The target is a Type VII secretion protein from Streptococcus, or possibly one domain of it. The binding site is a long, mostly helical surface where hydrophobic side chains alternate with polar patches. The starting design is a 72-residue minibinder that lays two helices along it.

Target sequence: MTTIKMDKEALTTAITNFENKVTIYKDSTVSSIAQFSSFQDVLTGKAYTSLVNSINTTLDTQKQLVAECIVLTDNAKNFAEDISSEESSVSFG

Starting binder sequence: MKKLKKIVKEIEKSIDIKDELKDSVKDLAKILSNNNPDLAIDIKKIKSKIIKTKKESEDTLPAAKEIEKIIE

The predicted pose of the binder on its target:
Amino acid sequence: MTTIKMDKEALTTAITNFENKVTIYKDSTVSSIAQFSSFQDVLTGKAYTSLVNSINTTLDTQKQLVAECIVLTDNAKNFAEDISSEESSVSFG
Amino acid sequence: MKKLKKIVKEIEKSIDIKDELKDSVKDLAKILSNNNPDLAIDIKKIKSKIIKTKKESEDTLPAAKEIEKIIE
């Protein structure tokens, strides 16, 4: 409790850094999906099935991870806001 | 041909991004584990998933590079 203000600044910084990394990862995943969709059209035939499956699995896992990271970011932001509201002593009647 | 090189580069980039994401979630873990144990559980799951996803990309990369050489 007595160190919450110091942890709050570290928390806010860590949340911002994490959110930035999640955004980069999301944008990279969207780009990869678009490029692979185009590449997949060129790779037809059984010789490429294992590679196509591996890349599709990777991209699907990445999409799921992005969604989970966004939820984590939101939960961390809400916690940081709760701490800030408590210390600001601002109340609505 | 050149599209496959882009796919290989994107897989390599995603591995680097996952390392940065892992480091960032570690920083969150240090801060949150004392102040919000419910989020600490979520952090452990996210960290494990980042590690697993990184390994999937690392396992896919050799196959993509090998096909790149054959097509070229």

All structures and binding effects here are inferred by computation, not observed. Each variant is compared with the parent sequence, the best design up to that point. Mutations and residues belong to the binder unless marked as the target's.

When I17V and K18Y are modeled together in the first helix, the complex is essentially unaffected. The shorter V17 keeps target Y25 but loses target I24. Y18 gives up the lysine's hydrogen bond to target Q62 and forms one to target Y25, so losses and gains may offset each other.

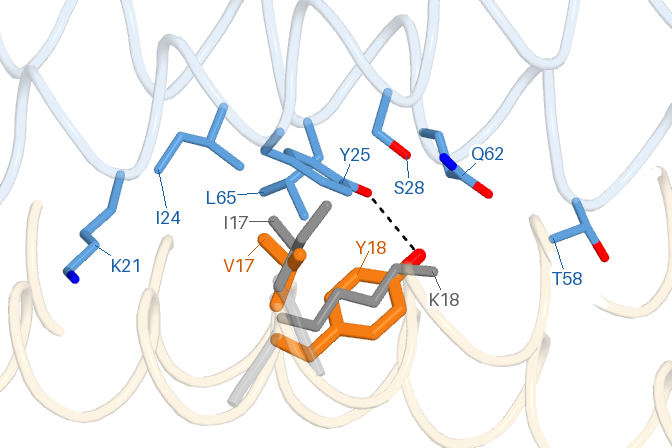
K18Y and I17V near target I24, Y25 and Q62, with old side chains in gray, new ones in orange and target residues in blue. In every panel, a dashed line is a polar contact in that particular model; only those that persist from model to model count as bonds in the text.

The K6E variant shows unchanged predicted binding. Lysine and glutamate both only graze target Q35, which probably explains why reversing the charge matters so little.

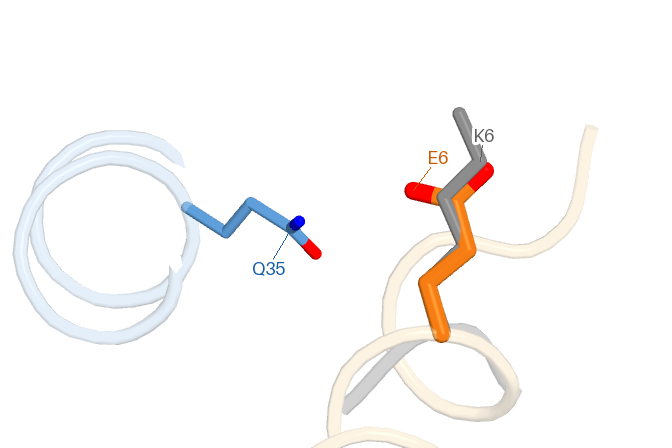
K6E beside target Q35.

If you make E10Q and L32A in this binder, predicted binding stays put. E10 hydrogen-bonds to target S31, S32 and Q35, while Q10 retains only the S32 bond and rests against Q35. A32 loses the leucine's hold on target L11 and F79, but L39 now reaches target F79 and may partly cover for it.

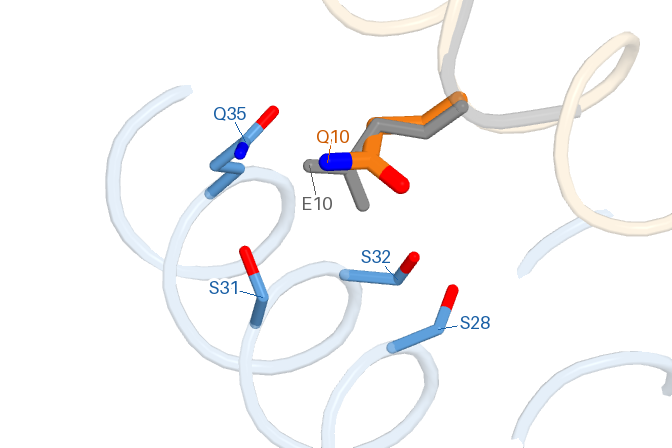
E10Q with target S28, S31, S32 and Q35.

For I46N with S57Y, both in the second helix, the takeaway is that modeled binding holds steady. I46 lies against target L65, E68 and L72, and the polar asparagine keeps only L72. Y57 extends where serine hardly reached, contacting target T58 and hydrogen-bonding to target Q62. One change may be paying for the other.

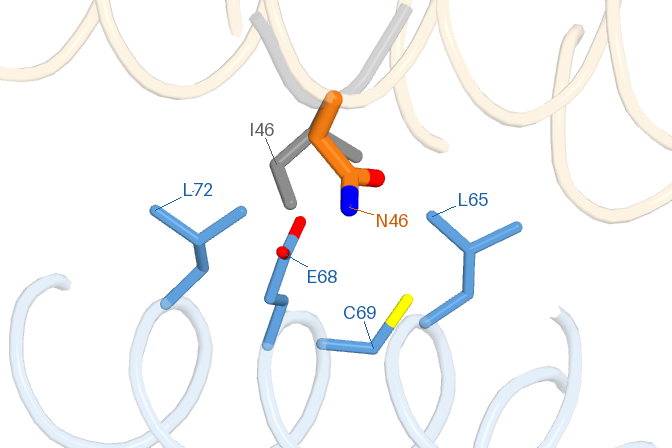
I46N with target L65, E68, C69 and L72.

L28W has no appreciable effect on predicted binding. Tryptophan preserves the leucine's contacts with target A14, I15 and F18 and adds target L72 and A76. This hydrophobic patch apparently has room for a large ring, but the extra contact brings no clear benefit.

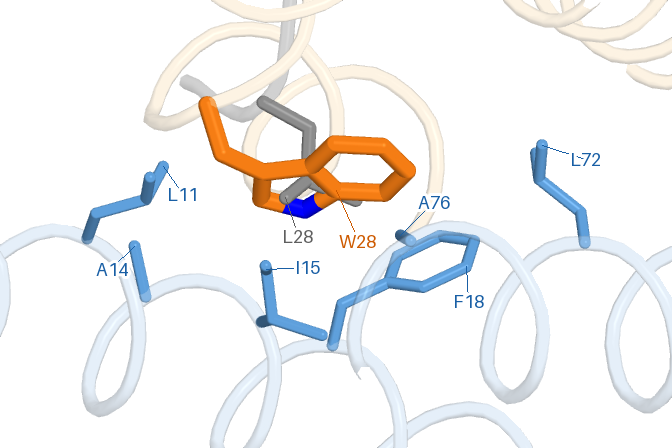
L28W among target A14, I15, F18, L72 and A76.

K18W with L28F is likely a major setback. The model can no longer place the binder reliably, so there are no new contacts to compare with those of K18 at target Y25 and Q62, or L28 at target A14, I15 and F18. Both positions have accepted other aromatic residues, and the blame cannot be assigned to either mutation.

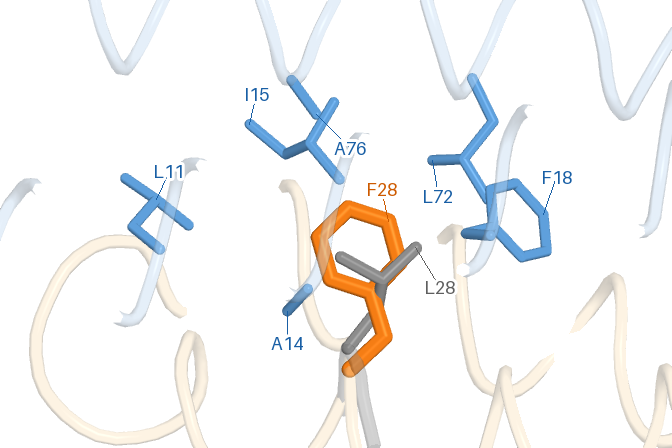
L28F with target A14, I15, F18 and their neighbors.

When L4I and L28V are modeled, the complex is about as stable as before. I4 meets target F39 just as leucine does. V28 keeps target A14 and I15 but falls short of target F18, and S24 loses its hydrogen bond to that residue's backbone. Modest trimming at position 28 seems tolerable.

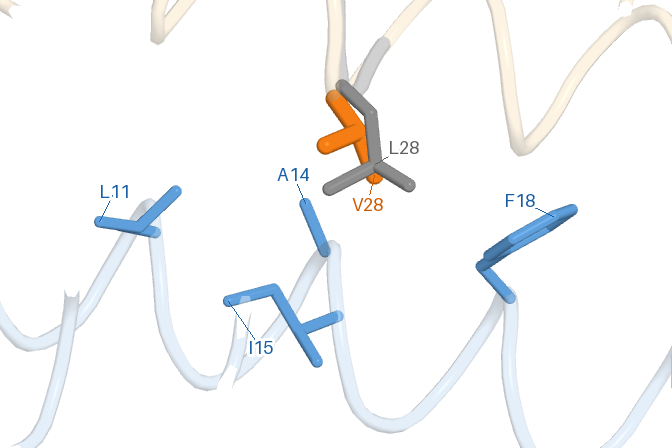
L28V with target L11, A14, I15 and F18.

The variant carrying E20K and L28A shows sharply reduced predicted binding, with no dependable arrangement of the complex. In the parent sequence, E20 forms a salt bridge with target K21, and L28 covers the patch around target F18. Lysine would put like charges together and alanine would leave much of the patch bare. Either or both could be responsible.

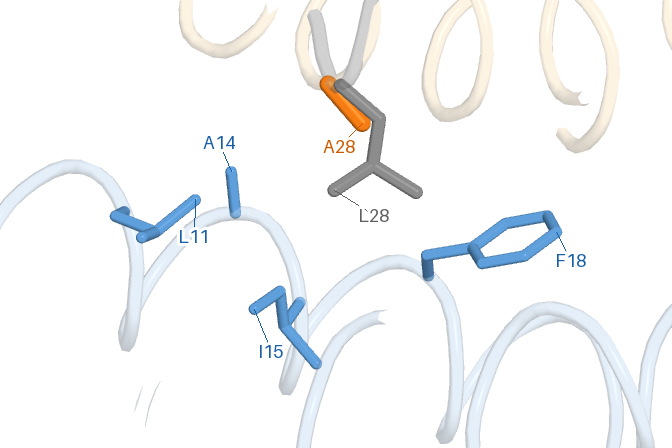
L28A with target L11, A14, I15 and F18.

If you make I67V near the end of the second helix, predicted binding goes up. Valine touches target Y48 and L51, just as isoleucine does. The smaller hydrophobic side chain may fit more comfortably, though the contacts do not explain the gain. I67V enters the parent sequence.

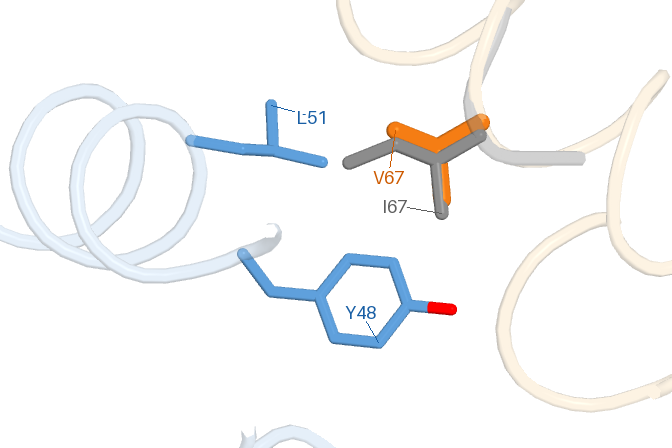
I67V against target Y48 and L51.

The takeaway for L21P is that modeled binding deteriorates severely. L21 nestles among target F18, K21, V22 and Y25, whereas the proline variant has no trustworthy placement. Proline lacks both leucine's reach and the backbone NH that a helix needs, so it probably damages the packing and the first helix together.

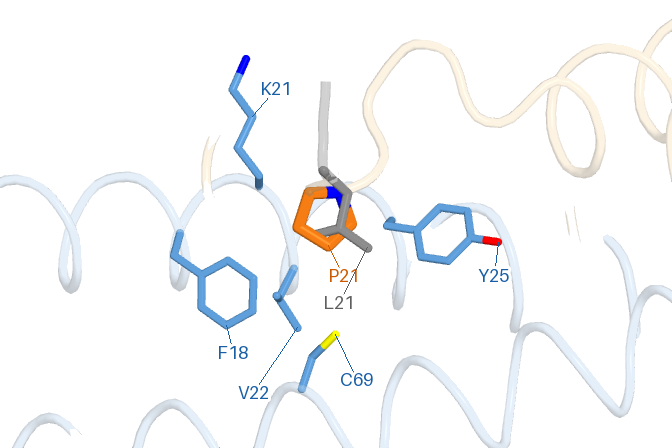
L21P with target F18, K21, V22, Y25 and C69.

E10Q on its own leaves predicted binding about the same. Glutamine keeps the hydrogen bond to target S32 and still lies against target Q35, though it no longer bonds to it. These partners are uncharged, so a neutral amide can plausibly do much of the carboxylate's job.

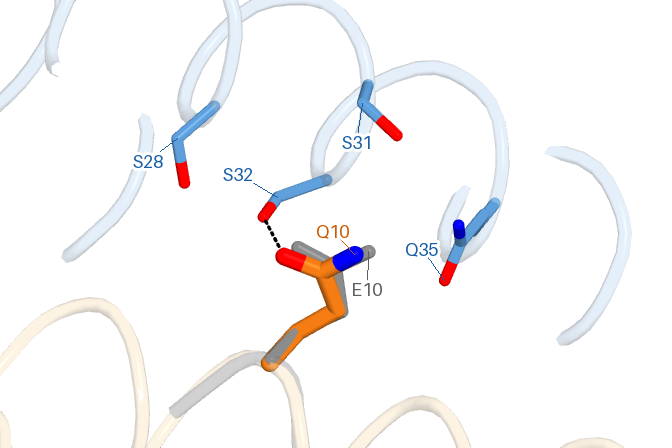
E10Q beside target S28, S31, S32 and Q35.

I7F is likely an improvement. In the parent sequence, I7 contacts target F36 and F39. Phenylalanine keeps both and also reaches target S32, Q35 and I55, suggesting that its broad ring fills this partly aromatic pocket more completely. I7F joins I67V in the parent sequence.

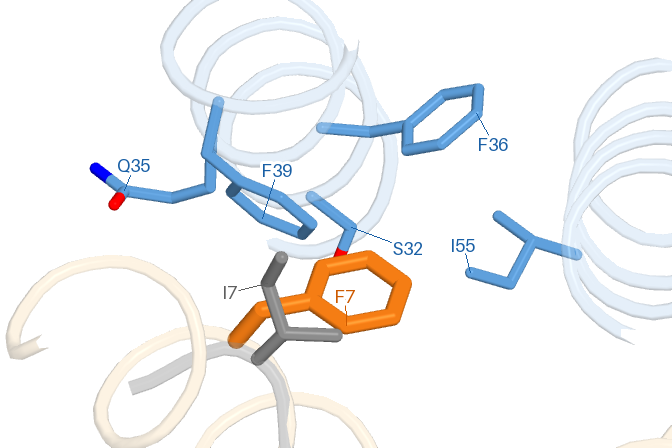
I7F among target S32, Q35, F36, F39 and I55.

When S57K is modeled, the complex is destabilized. Where serine only brushes target T58 and Q62, lysine lies against both and hydrogen-bonds to target Y25. However, K18 loses its contacts with target Y25 and Q62. Tyrosine at 57 is tolerated alongside I46N, so the trouble may be a second positive charge close to K18 rather than bulk alone.

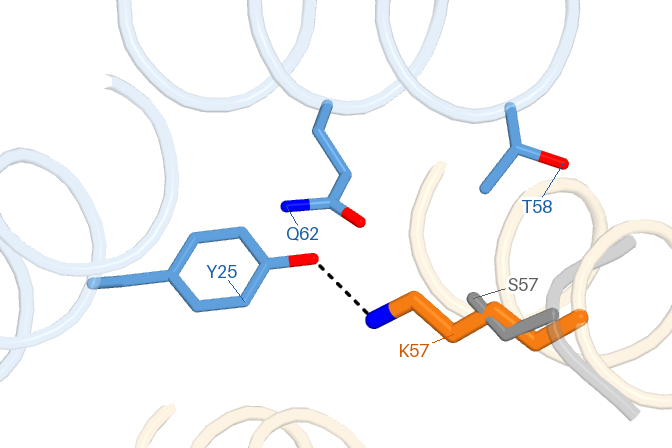
S57K with target Y25, T58 and Q62.

The F7L variant shows reduced predicted binding. Leucine still reaches target S32, F36, F39 and I55, and its backbone hydrogen-bonds to target Q35. With the partners so similar, the difference may lie in how fully a flat ring covers them. F7 stays.

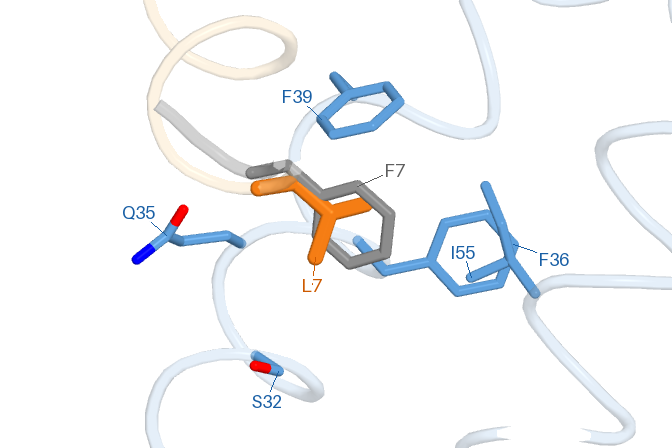
F7L among target S32, Q35, F36, F39 and I55.

If you make K18E, modeled binding barely moves. Glutamate keeps the lysine's hydrogen bond to target Q62 and adds one to target Y25. Both partners can donate or accept hydrogen bonds, which may be why either charge serves.

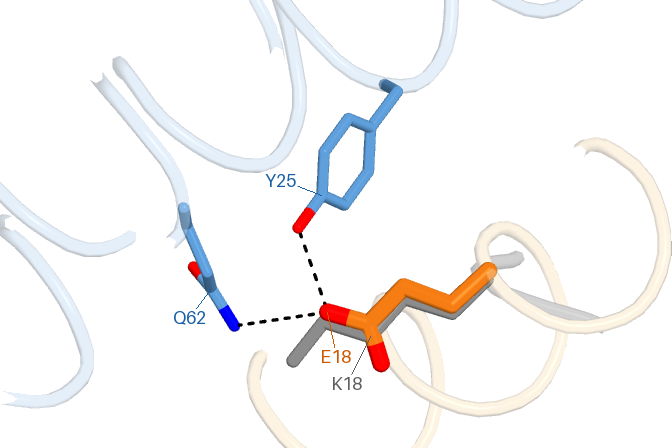
K18E with target Y25 and Q62.

For K18M, the takeaway is that predicted binding holds steady. Methionine rests against target Y25 and Q62 without the lysine's hydrogen bond, suggesting that this bond is dispensable.

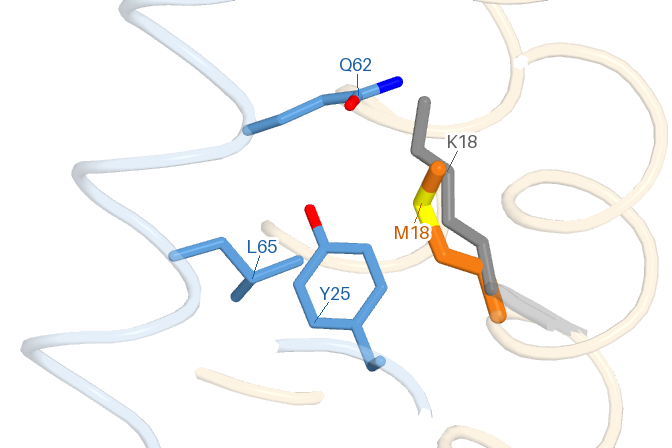
K18M with target Y25, Q62 and L65.

F7K with T53N has no net effect on predicted binding. K7 keeps target F39 and I55 but loses target S32, Q35 and F36. T53 touches only target T61, while N53 adds target Q62 and L65 and hydrogen-bonds to target Y25 and the backbone of target T58. Those gains may make up for the lost ring, although neither mutation is tested alone.

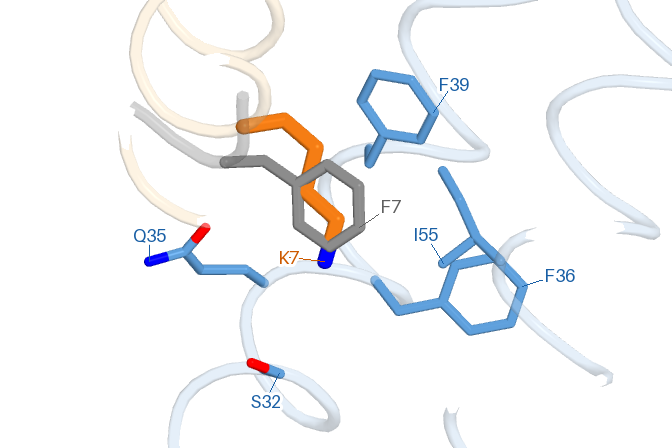
F7K among target S32, Q35, F36, F39 and I55.

I17F with A63K is likely a wash. F17 stays on target I24 but trades target Y25 for S28. Alanine at 63 scarcely reaches target L51, whereas lysine lies along it and hydrogen-bonds to target S50. Elsewhere F7 slips off target F36, so the larger side chains seem to redistribute contact without improving it.

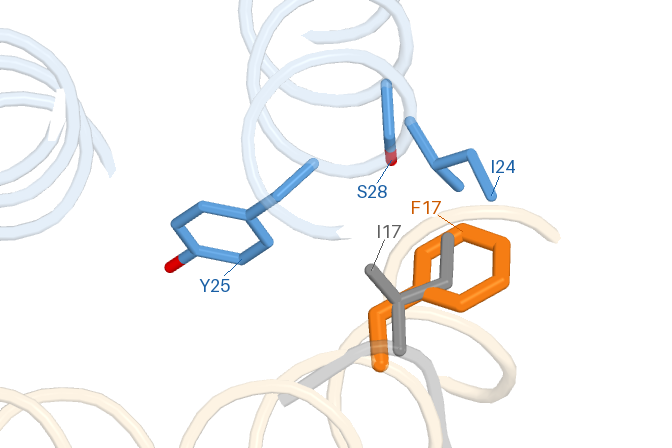
I17F with target I24, Y25 and S28.

When E10Q and N36S are modeled together, the complex is stabilized. E10 in this parent hydrogen-bonds to target S31 and the backbone of target S32. Q10 instead bonds to the side chain and backbone of target S28 and rests against target S32 and Q35. In the loop between the helices, S36 keeps the asparagine's contact with target F79, while N35 leaves that ring and L39 gains target A76 and F79. E10Q alone is neutral in an earlier parent and N36S is never tested alone, so the credit goes to the pair. Both mutations are kept.

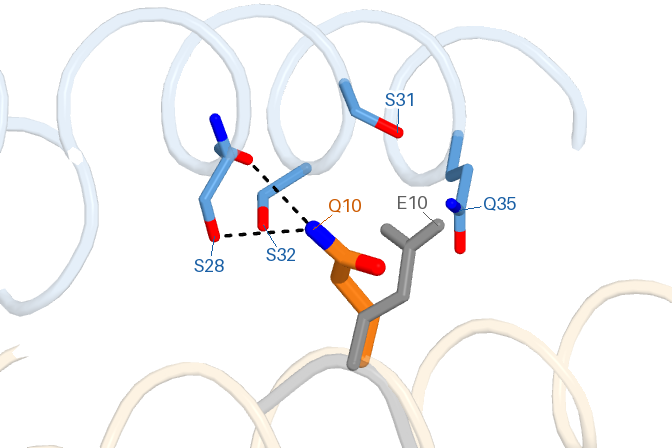
E10Q near target S28, S31, S32 and Q35.

The best design overall therefore carries I7F, E10Q, N36S and I67V. It is predicted to bind far better than the starting design, and its interface is modeled with confidence.

Final binder sequence: MKKLKKFVKQIEKSIDIKDELKDSVKDLAKILSNNSPDLAIDIKKIKSKIIKTKKESEDTLPAAKEVEKIIE

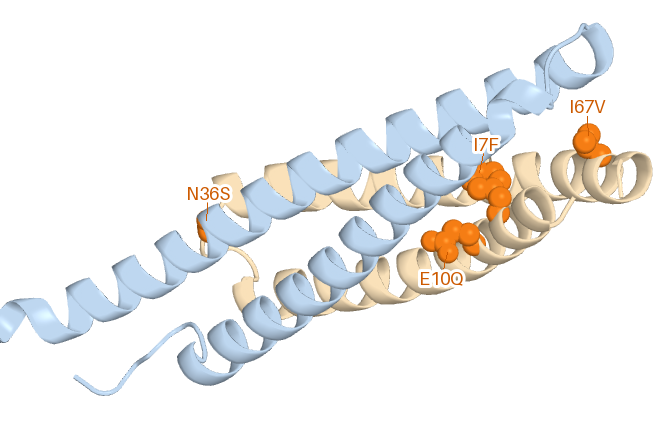
The whole final complex, with the target in pale blue, the binder in pale orange and the side chains that differ from the start as orange spheres.

For this target, the predictions favor a continuous hydrophobic face on two intact helices. Position 7 does best with phenylalanine, ahead of isoleucine or leucine, in the pocket formed by target F36, F39 and I55. Leucine at 21 sits among target F18, V22 and Y25, and position 28 accepts hydrophobic residues from valine to tryptophan over target A14 and I15. L32, L39, I43 and I46 continue the face across target L11, F79, L72 and L65. At 67, valine is preferred to isoleucine against target Y48 and L51.

Around that face, the favored design has glutamine at 10 by the target's serines, paired with serine at loop position 36, and retains the salt bridge from E20 to target K21. Position 6 takes either charge, and position 18 accepts several kinds of long side chain. The predictions argue against proline at 21, lysine at 57 next to K18, and the combinations K18W with L28F and E20K with L28A. Added contacts often leave predicted binding unchanged, so a larger side chain is worth keeping only when the whole interface benefits.